# Fitting a helical minibinder to ubiquitin-conjugating enzyme E2 C

How does a small protein cover a surface that is partly oily and partly polar? On ubiquitin-conjugating enzyme E2 C, a helix displays a tryptophan and several methionines beside a strand bearing phenylalanine and proline, with serines and acidic residues nearby. A binder has to shield the nonpolar groups from water without stranding the polar ones.

Every structure here is computed, and every binding outcome is inferred from those structures, never measured.

Target sequence: RCTPAWQELMTLMMSGDKGISAFPESDNLFKCIGTIHGAAGTGYEGLRYKLSLEFPSGYPYNAPTVQFLTPCYHPNVDTQGDICLDILKDKWSALYDVRTILLSIQSLLGEPNMDSPLNTHAAELWKNPTAFKKYLQETYSKQVTSQEP

Starting binder: SESFEELDEEFKELREEWKQQMKENADLIDPEMRDFFDKFLSILERHFQKAEEPEEKERLVEELRPMLEMMKDYLKKLKEERENQ

In silico complex, binder last:
Amino acid sequence: RCTPAWQELMTLMMSGDKGISAFPESDNLFKCIGTIHGAAGTGYEGLRYKLSLEFPSGYPYNAPTVQFLTPCYHPNVDTQGDICLDILKDKWSALYDVRTILLSIQSLLGEPNMDSPLNTHAAELWKNPTAFKKYLQETYSKQVTSQEP
Amino acid sequence: SESFEELDEEFKELREEWKQQMKENADLIDPEMRDFFDKFLSILERHFQKAEEPEEKERLVEELRPMLEMMKDYLKKLKEERENQ
Repeated sequence: RCTPAWQELMTLMMSGDKGISAFPESDNLFKCIGTIHGAAGTGYEGLRYKLSLEFPSGYPYNAPTVQFLTPCYHPNVDTQGDICLDILKDKWSALYDVRTILLSIQSLLGEPNMDSPLNTHAAELWKNPTAFKKYLQETYSKQVTSQEP
Repeated sequence: SESFEELDEEFKELREEWKQQMKENADLIDPEMRDFFDKFLSILERHFQKAEEPEEKERLVEELRPMLEMMKDYLKKLKEERENQ
């Protein structure tokens, strides 16, 4: 049932892409944990985020459910970790894989969609990059340092 | 089935090859890849130990054969990289 996800995880790990990785969470690959490092040149540089990826029985024809596990302050991410990104919804393609998903979310961190933000506070603060980065770094330190095992 | 037993034997060989590579070529292996390989091998070992029904064994062969081949290819590349130094 999760065979394509195993191959996708192995392919990702062997590709050598810096700043993204994924590990199986359980013996069955219905769920895995992705890791994204913020890209250089963005306010997220130096920050690390874990995400859950859950693969439905109709995968790859149905999109996986992807959520931030690490609290992420971003215009397109809500307090539950849900992500507003078109490739996870109406623009999903059966040709996409875990690598594509993680790279797309990494890119979203530096290039938010401002049309219909999930976090309006983050969307407004984005207009002031220096203030955004300062607030982001402060909240990351408080929320992530206190919650990581 | 013969295919399951062959895969199980190949897995055991892969596990031993991985241990050898960790001793000899640790400097060529990215730490995250090291953790991934360890986790993957641990999960596979549990599946091979728990499989009893023919349907489950047949499913495992179908699902895991490509993975073992990818891991073998990785280990082969590590050996080639060392030899080319």

The 85-residue binder meets the target through its helices 2 and 3. Each trial edits the current lead, meaning the best design so far. Target residues are always marked as such, and all others belong to the binder.

## Along helix 2

Problem 1. Asp35 rests against target Phe23, and His47 has no consistent partner. Does changing Asp35 to Glu and His47 to Asn make the association less stable?

Solution. No, predicted stability is about the same, and the starting design stays. Glu35 still meets target Phe23, probably because it differs from aspartate only in being a carbon longer.

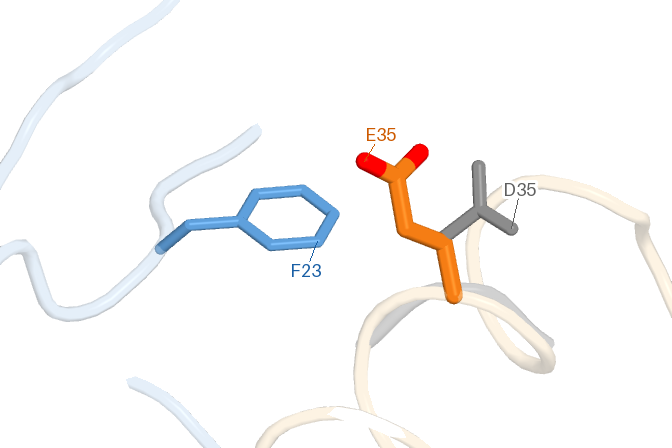
Asp35 to Glu beside target Phe23, with the old side chain gray, the new one orange and the target residue blue. The close-ups each come from a single predicted structure, whose polar contacts are dashed; only those that persist from model to model count as bonds in the text.

Problem 2. Ile43 sits among target Trp6, Pro24 and Asp27. Assess whether Ile43 to Gln, with the unengaged His47 changed to Lys, damages binding.

Solution. It does: predicted binding suffers, and both edits are dropped. Gln43 hydrogen-bonds to target Trp6 but leaves target Pro24, while hydrogen bonds to target Ser21 and Thr3 disappear elsewhere. An amide may suit this largely nonpolar spot poorly, though Lys47 could also contribute.

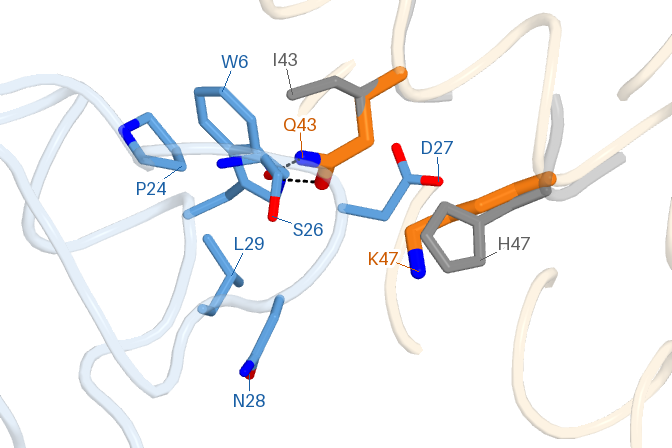
Ile43 to Gln and His47 to Lys, near target Trp6, Pro24, Asp27 and Leu29.

Problem 3. Met33 spans target Met13 and Met14, while His47 is still unengaged. So, Met33 to Leu with His47 to Asn: good idea or bad idea?

Solution. Neither, really. Predicted binding holds steady, and the current lead stays. Leu33 keeps only target Met13, but Phe37 picks up target Met14, which may compensate.

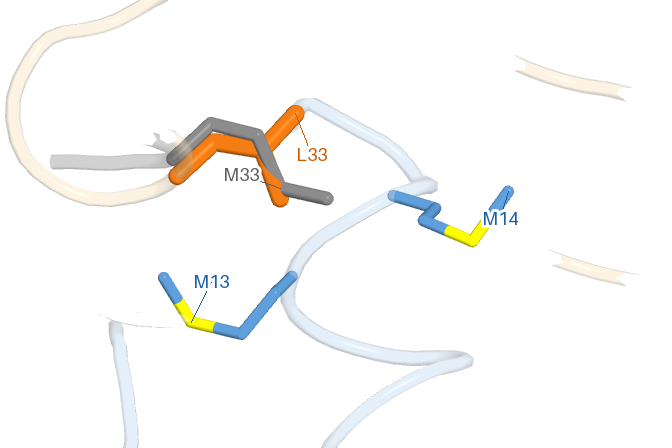
Met33 to Leu, beside target Met13 and Met14.

Problem 4. Arg46 forms a salt bridge with target Asp27. Does Arg46 to Trp make the association less stable?

Solution. Yes, the modelled association weakens, so arginine stays. The binder cannot be placed reliably, leaving its new contacts unknown. A likely cause is that a bulky, neutral ring cannot replace the positive charge facing the target's carboxylate.

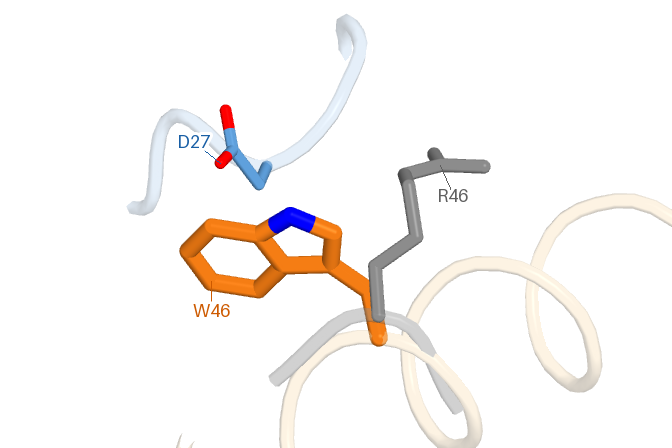
Arg46 to Trp, beside target Asp27.

## Where helix 3 meets the target helix

Problem 5. Glu63 hydrogen-bonds to target Thr3, and Met67 lies against target Trp6 and Gln7. Assess whether Glu63 to Asp with Met67 to His damages binding.

Solution. It does: predicted binding suffers badly, and neither edit is kept. No dependable model of the complex emerges. Aspartate may be too short for the hydrogen bond, or histidine too polar and rigid to replace methionine.

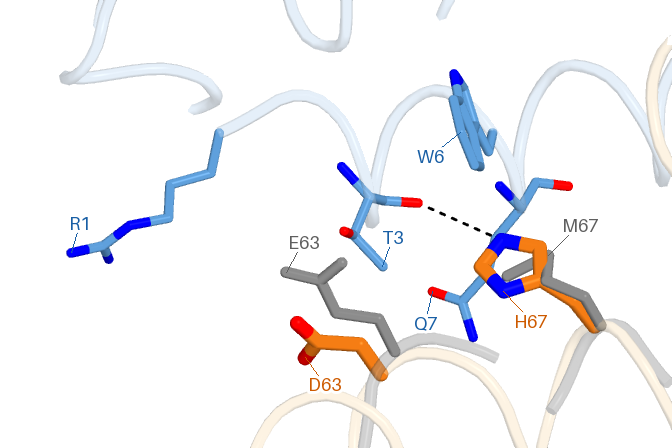
Met67 to His and Glu63 to Asp, near target Thr3, Trp6 and Gln7.

Problem 6. Phe36 nestles among target Leu9, Met10, Met13, Phe23 and Pro24, while Met70 touches target Met10 and Thr11. Phe36 to Leu with Met70 to Val: good idea or bad?

Solution. Bad idea; predicted binding drops, and the pair is set aside. Leu36 no longer reaches target Leu9, and Val70 loses target Thr11. Both smaller side chains plausibly cover less surface, but this trial cannot divide the cost between them.

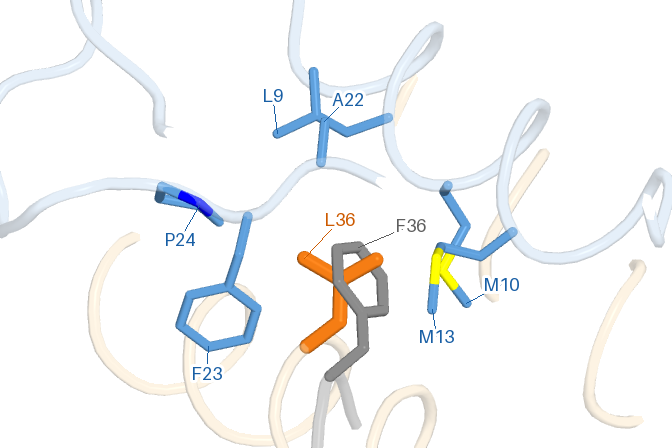
Phe36 to Leu, among target Leu9, Met10, Met13, Phe23 and Pro24.

Problem 7. Pro66, within helix 3, leans on target Gln7. Does Pro66 to Asp make the association less stable?

Solution. No, it is predicted to become more stable, and Asp66 joins the current lead. Aspartate only grazes target Gln7, so its own contacts do not explain the gain. Elsewhere, target Met10 exchanges Phe40 and Met71 for Phe37 and Met67 as its binder partners. Proline cannot donate a backbone hydrogen bond, so replacing it may let the helix settle more favorably.

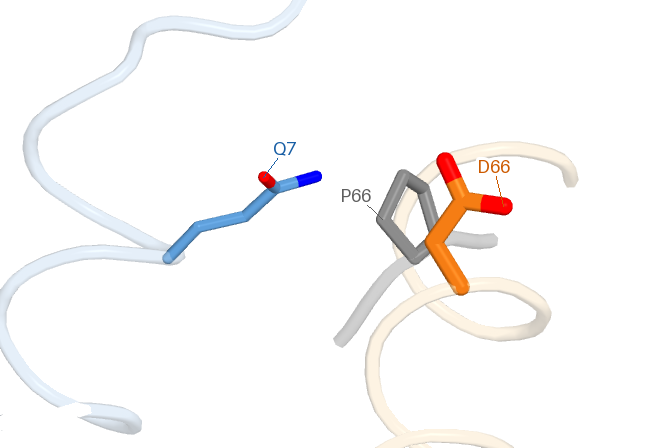
Pro66 to Asp, beside target Gln7.

## The nonpolar center

Problem 8. Met33 covers target Met13 and Met14, and Phe36 bridges the target's helix and strand. Assess whether Met33 to His with Phe36 to Ser damages binding.

Solution. It does: computed binding falls steeply, and the current lead stands. His33 retains only target Met13, and Ser36 only target Met13 and Phe23. Together, these polar replacements probably leave the oily patch poorly covered.

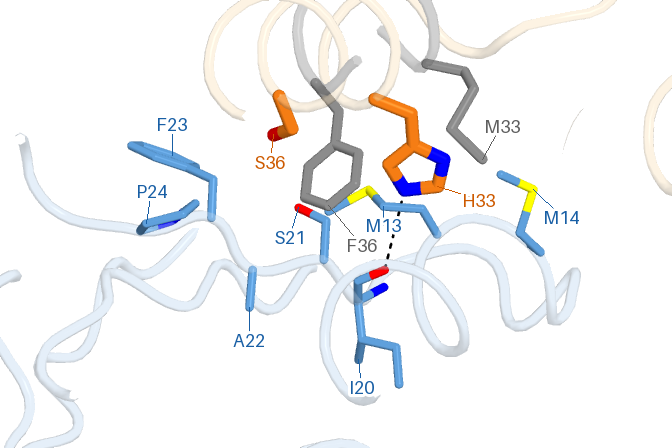
Phe36 to Ser and Met33 to His, near target Met13, Met14, Phe23 and Pro24.

Problem 9. Phe40 touches target Trp6, while Met71 just brushes target Met10 and Met14. What about Phe40 to Tyr with Met71 to Glu: good idea or bad?

Solution. Bad idea; expected binding drops, and neither is kept. Tyr40 meets target Trp6 and Met10, Glu71 skims target Met14, and Met67 loses target Trp6. The contacts give no clear cause, though placing a hydroxyl or a charge near nonpolar surface may be costly.

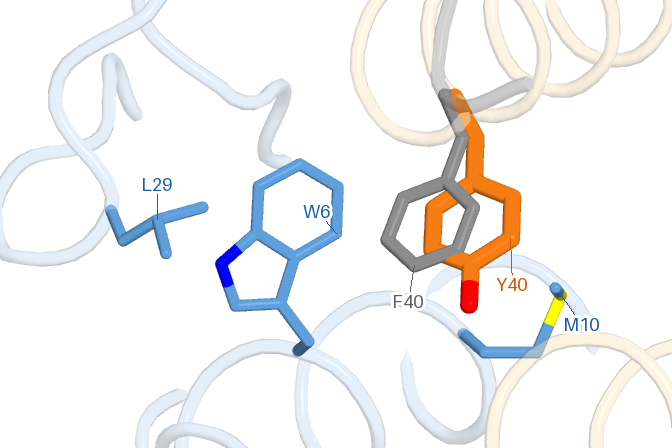
Phe40 to Tyr, near target Trp6, Met10 and Leu29.

Problem 10. Phe36 still lies between the target's helix and strand, and Leu60 has no lasting target contact. Does Phe36 to Ile with Leu60 to Ile make the association less stable?

Solution. Yes, far less stable by prediction, and both are discarded. The binder's placement is too uncertain to read contacts. Isoleucine branches close to the backbone, so it may fill the ring's space badly or disturb either helix.

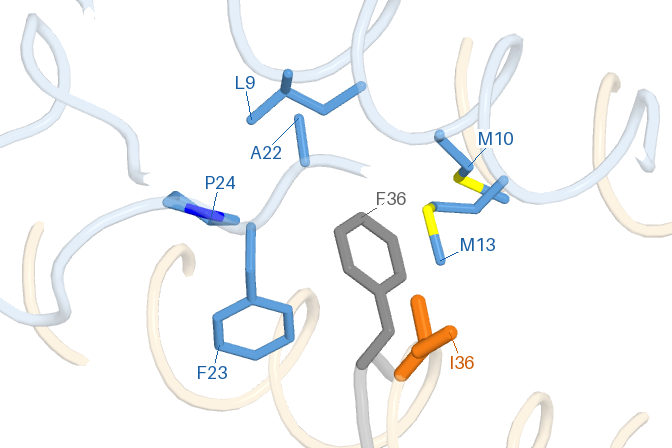
Phe36 to Ile, among target Leu9, Met10, Met13, Phe23 and Pro24.

Problem 11. Take the same ring, reaching from target Leu9 across to target Pro24. Assess whether Phe36 to Leu alone damages binding.

Solution. It does: predicted binding suffers, so phenylalanine stays. Leu36 holds target Met13 and Phe23 but gives up target Leu9, Met10 and Pro24. Phe40 picks those up, evidently without making good the loss. With this edit isolated, we can infer that the ring's size and shape matter beyond simple oiliness.

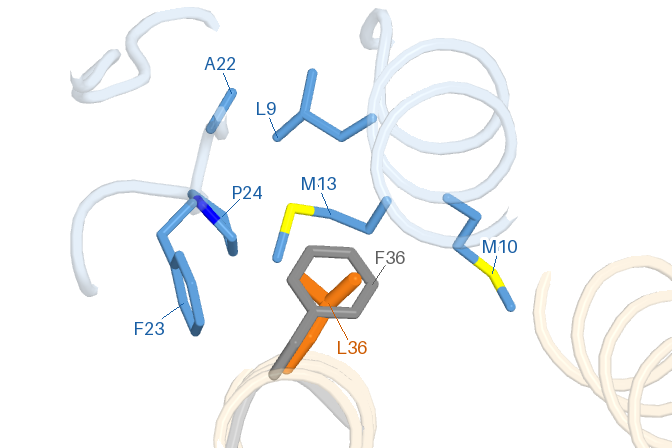
Phe36 to Leu, with target Leu9, Met10, Met13, Phe23 and Pro24 around it.

## Around the rim

Problem 12. Asp30, in a loop, has no regular target partner, and Asp35 touches target Phe23. Asp30 to Arg with Asp35 to Glu: good idea or bad?

Solution. Good idea; predicted affinity rises, and both enter the current lead. Arg30 hydrogen-bonds to the backbone of target Met13, while Glu35 stays against target Phe23. Arginine's long reach is a tempting explanation, since the earlier pair containing Glu35 changed little, but Arg30 is not tested alone.

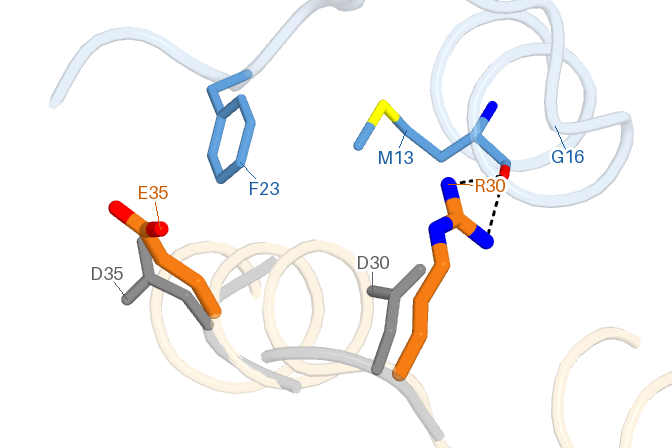
Asp35 to Glu and Asp30 to Arg, near target Met13, Gly16 and Phe23.

Problem 13. In the current lead, His47 touches target Leu29 and hydrogen-bonds to the backbone of target Asp27. Tyr74 covers target Met14. Does His47 to Leu with Tyr74 to Leu make the association less stable?

Solution. Yes, predicted stability falls sharply, and neither is kept. No trustworthy bound arrangement appears. Leucine's side chain offers neither histidine's hydrogen bond nor tyrosine's broad face, and either loss could matter.

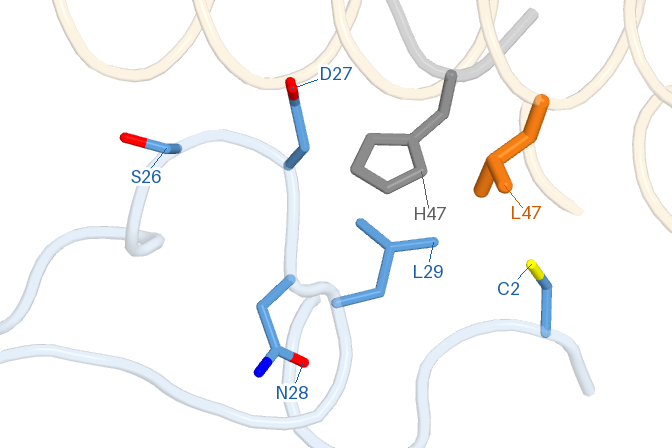
His47 to Leu, near target Cys2, Asp27 and Leu29.

Problem 14. Arg59 touches target Cys2, and Met70 now lies against target Gln7 and Met10. Assess whether Arg59 to Ile with Met70 to Arg damages binding.

Solution. It does: modelled binding suffers greatly, and the current lead stands. Ile59 finds no steady partner, while Arg70 keeps target Met10 and hydrogen-bonds to target Thr11. Partly burying a charge may cost more than that bond returns, although the lost contact at position 59 could also count.

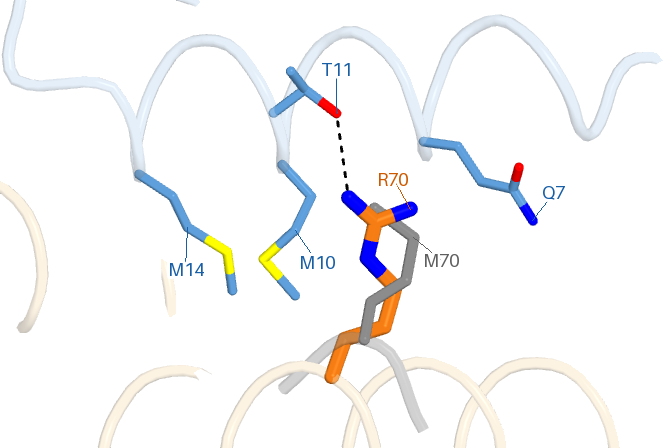
Met70 to Arg, near target Gln7, Met10, Thr11 and Met14.

Problem 15. Lys39 rests on target Pro24, and Arg59 on target Cys2. Lys39 to Ala with Arg59 to Phe: good idea or bad?

Solution. Good idea; computed affinity rises, and both are carried forward. Ala39 only brushes target Phe23, Phe59 settles against target Pro4, and Leu60 gains contact with target Trp6 as Ile43 loses it. Aromatic rings pair well with proline and alanine favors helices, so either edit might help.

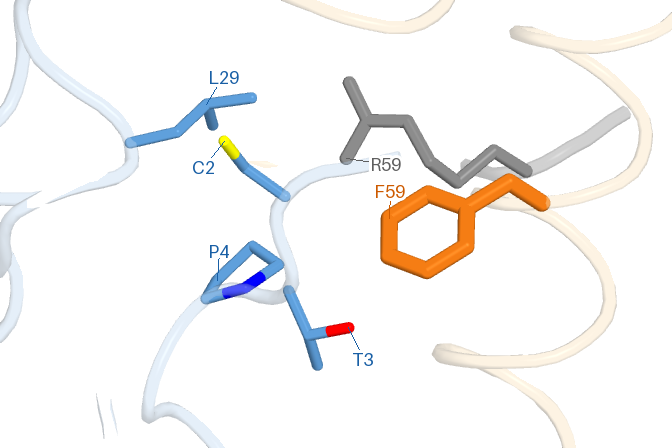
Arg59 to Phe, near target Cys2, Thr3, Pro4 and Leu29.

Problem 16. Met33 touches target Met13 and Met14, and His47 touches target Leu29. Does Met33 to Phe with His47 to Asn make the association less stable?

Solution. Yes, it is predicted to be much less stable, and both are dropped. The complex cannot be modelled with confidence. A rigid ring may crowd position 33, where leucine is tolerated. Asn47 is not cleared, however, because its earlier trials start from a design in which His47 lacks a steady contact.

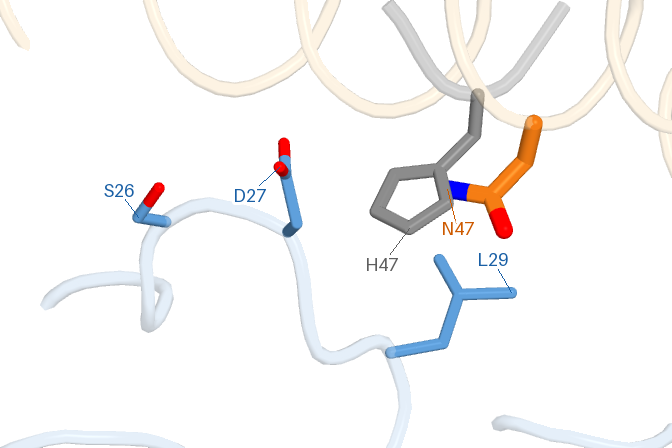
His47 to Asn, near target Ser26, Asp27 and Leu29.

## The whole interface

The best design combines Asp30 to Arg, Asp35 to Glu, Lys39 to Ala, Arg59 to Phe and Pro66 to Asp. Its interface is confidently modelled, and its predicted binding is far better than the starting design's.

Final binder: SESFEELDEEFKELREEWKQQMKENADLIRPEMREFFDAFLSILERHFQKAEEPEEKEFLVEELRDMLEMMKDYLKKLKEERENQ

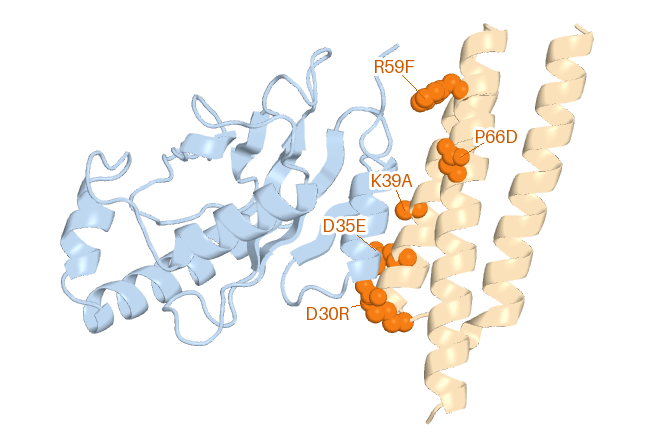
The final complex, with the target pale blue, the binder pale orange and side chains that differ from the start as orange spheres.

What, then, does this target want? The predictions favor a nonpolar center built on Phe36, whose ring spans the target's helix and strand. Met33, Phe37, Met67, Met70 and Tyr74 cover the target's methionines, Phe40 and Leu60 meet target Trp6, and Ile43 meets target Pro24. At the rim they favor arginine over tryptophan at 46 and, as parts of paired edits, Arg30 reaching the target backbone and Phe59 against target Pro4. Within helix 3, they prefer aspartate to proline at 66.

They disfavor shrinking Phe36. With less certainty, because the edits come in pairs, they also disfavor more polar or charged side chains at 40, 43, 67, 70 and 71, rings at 33, and giving up His47 or Tyr74 once these engage the target.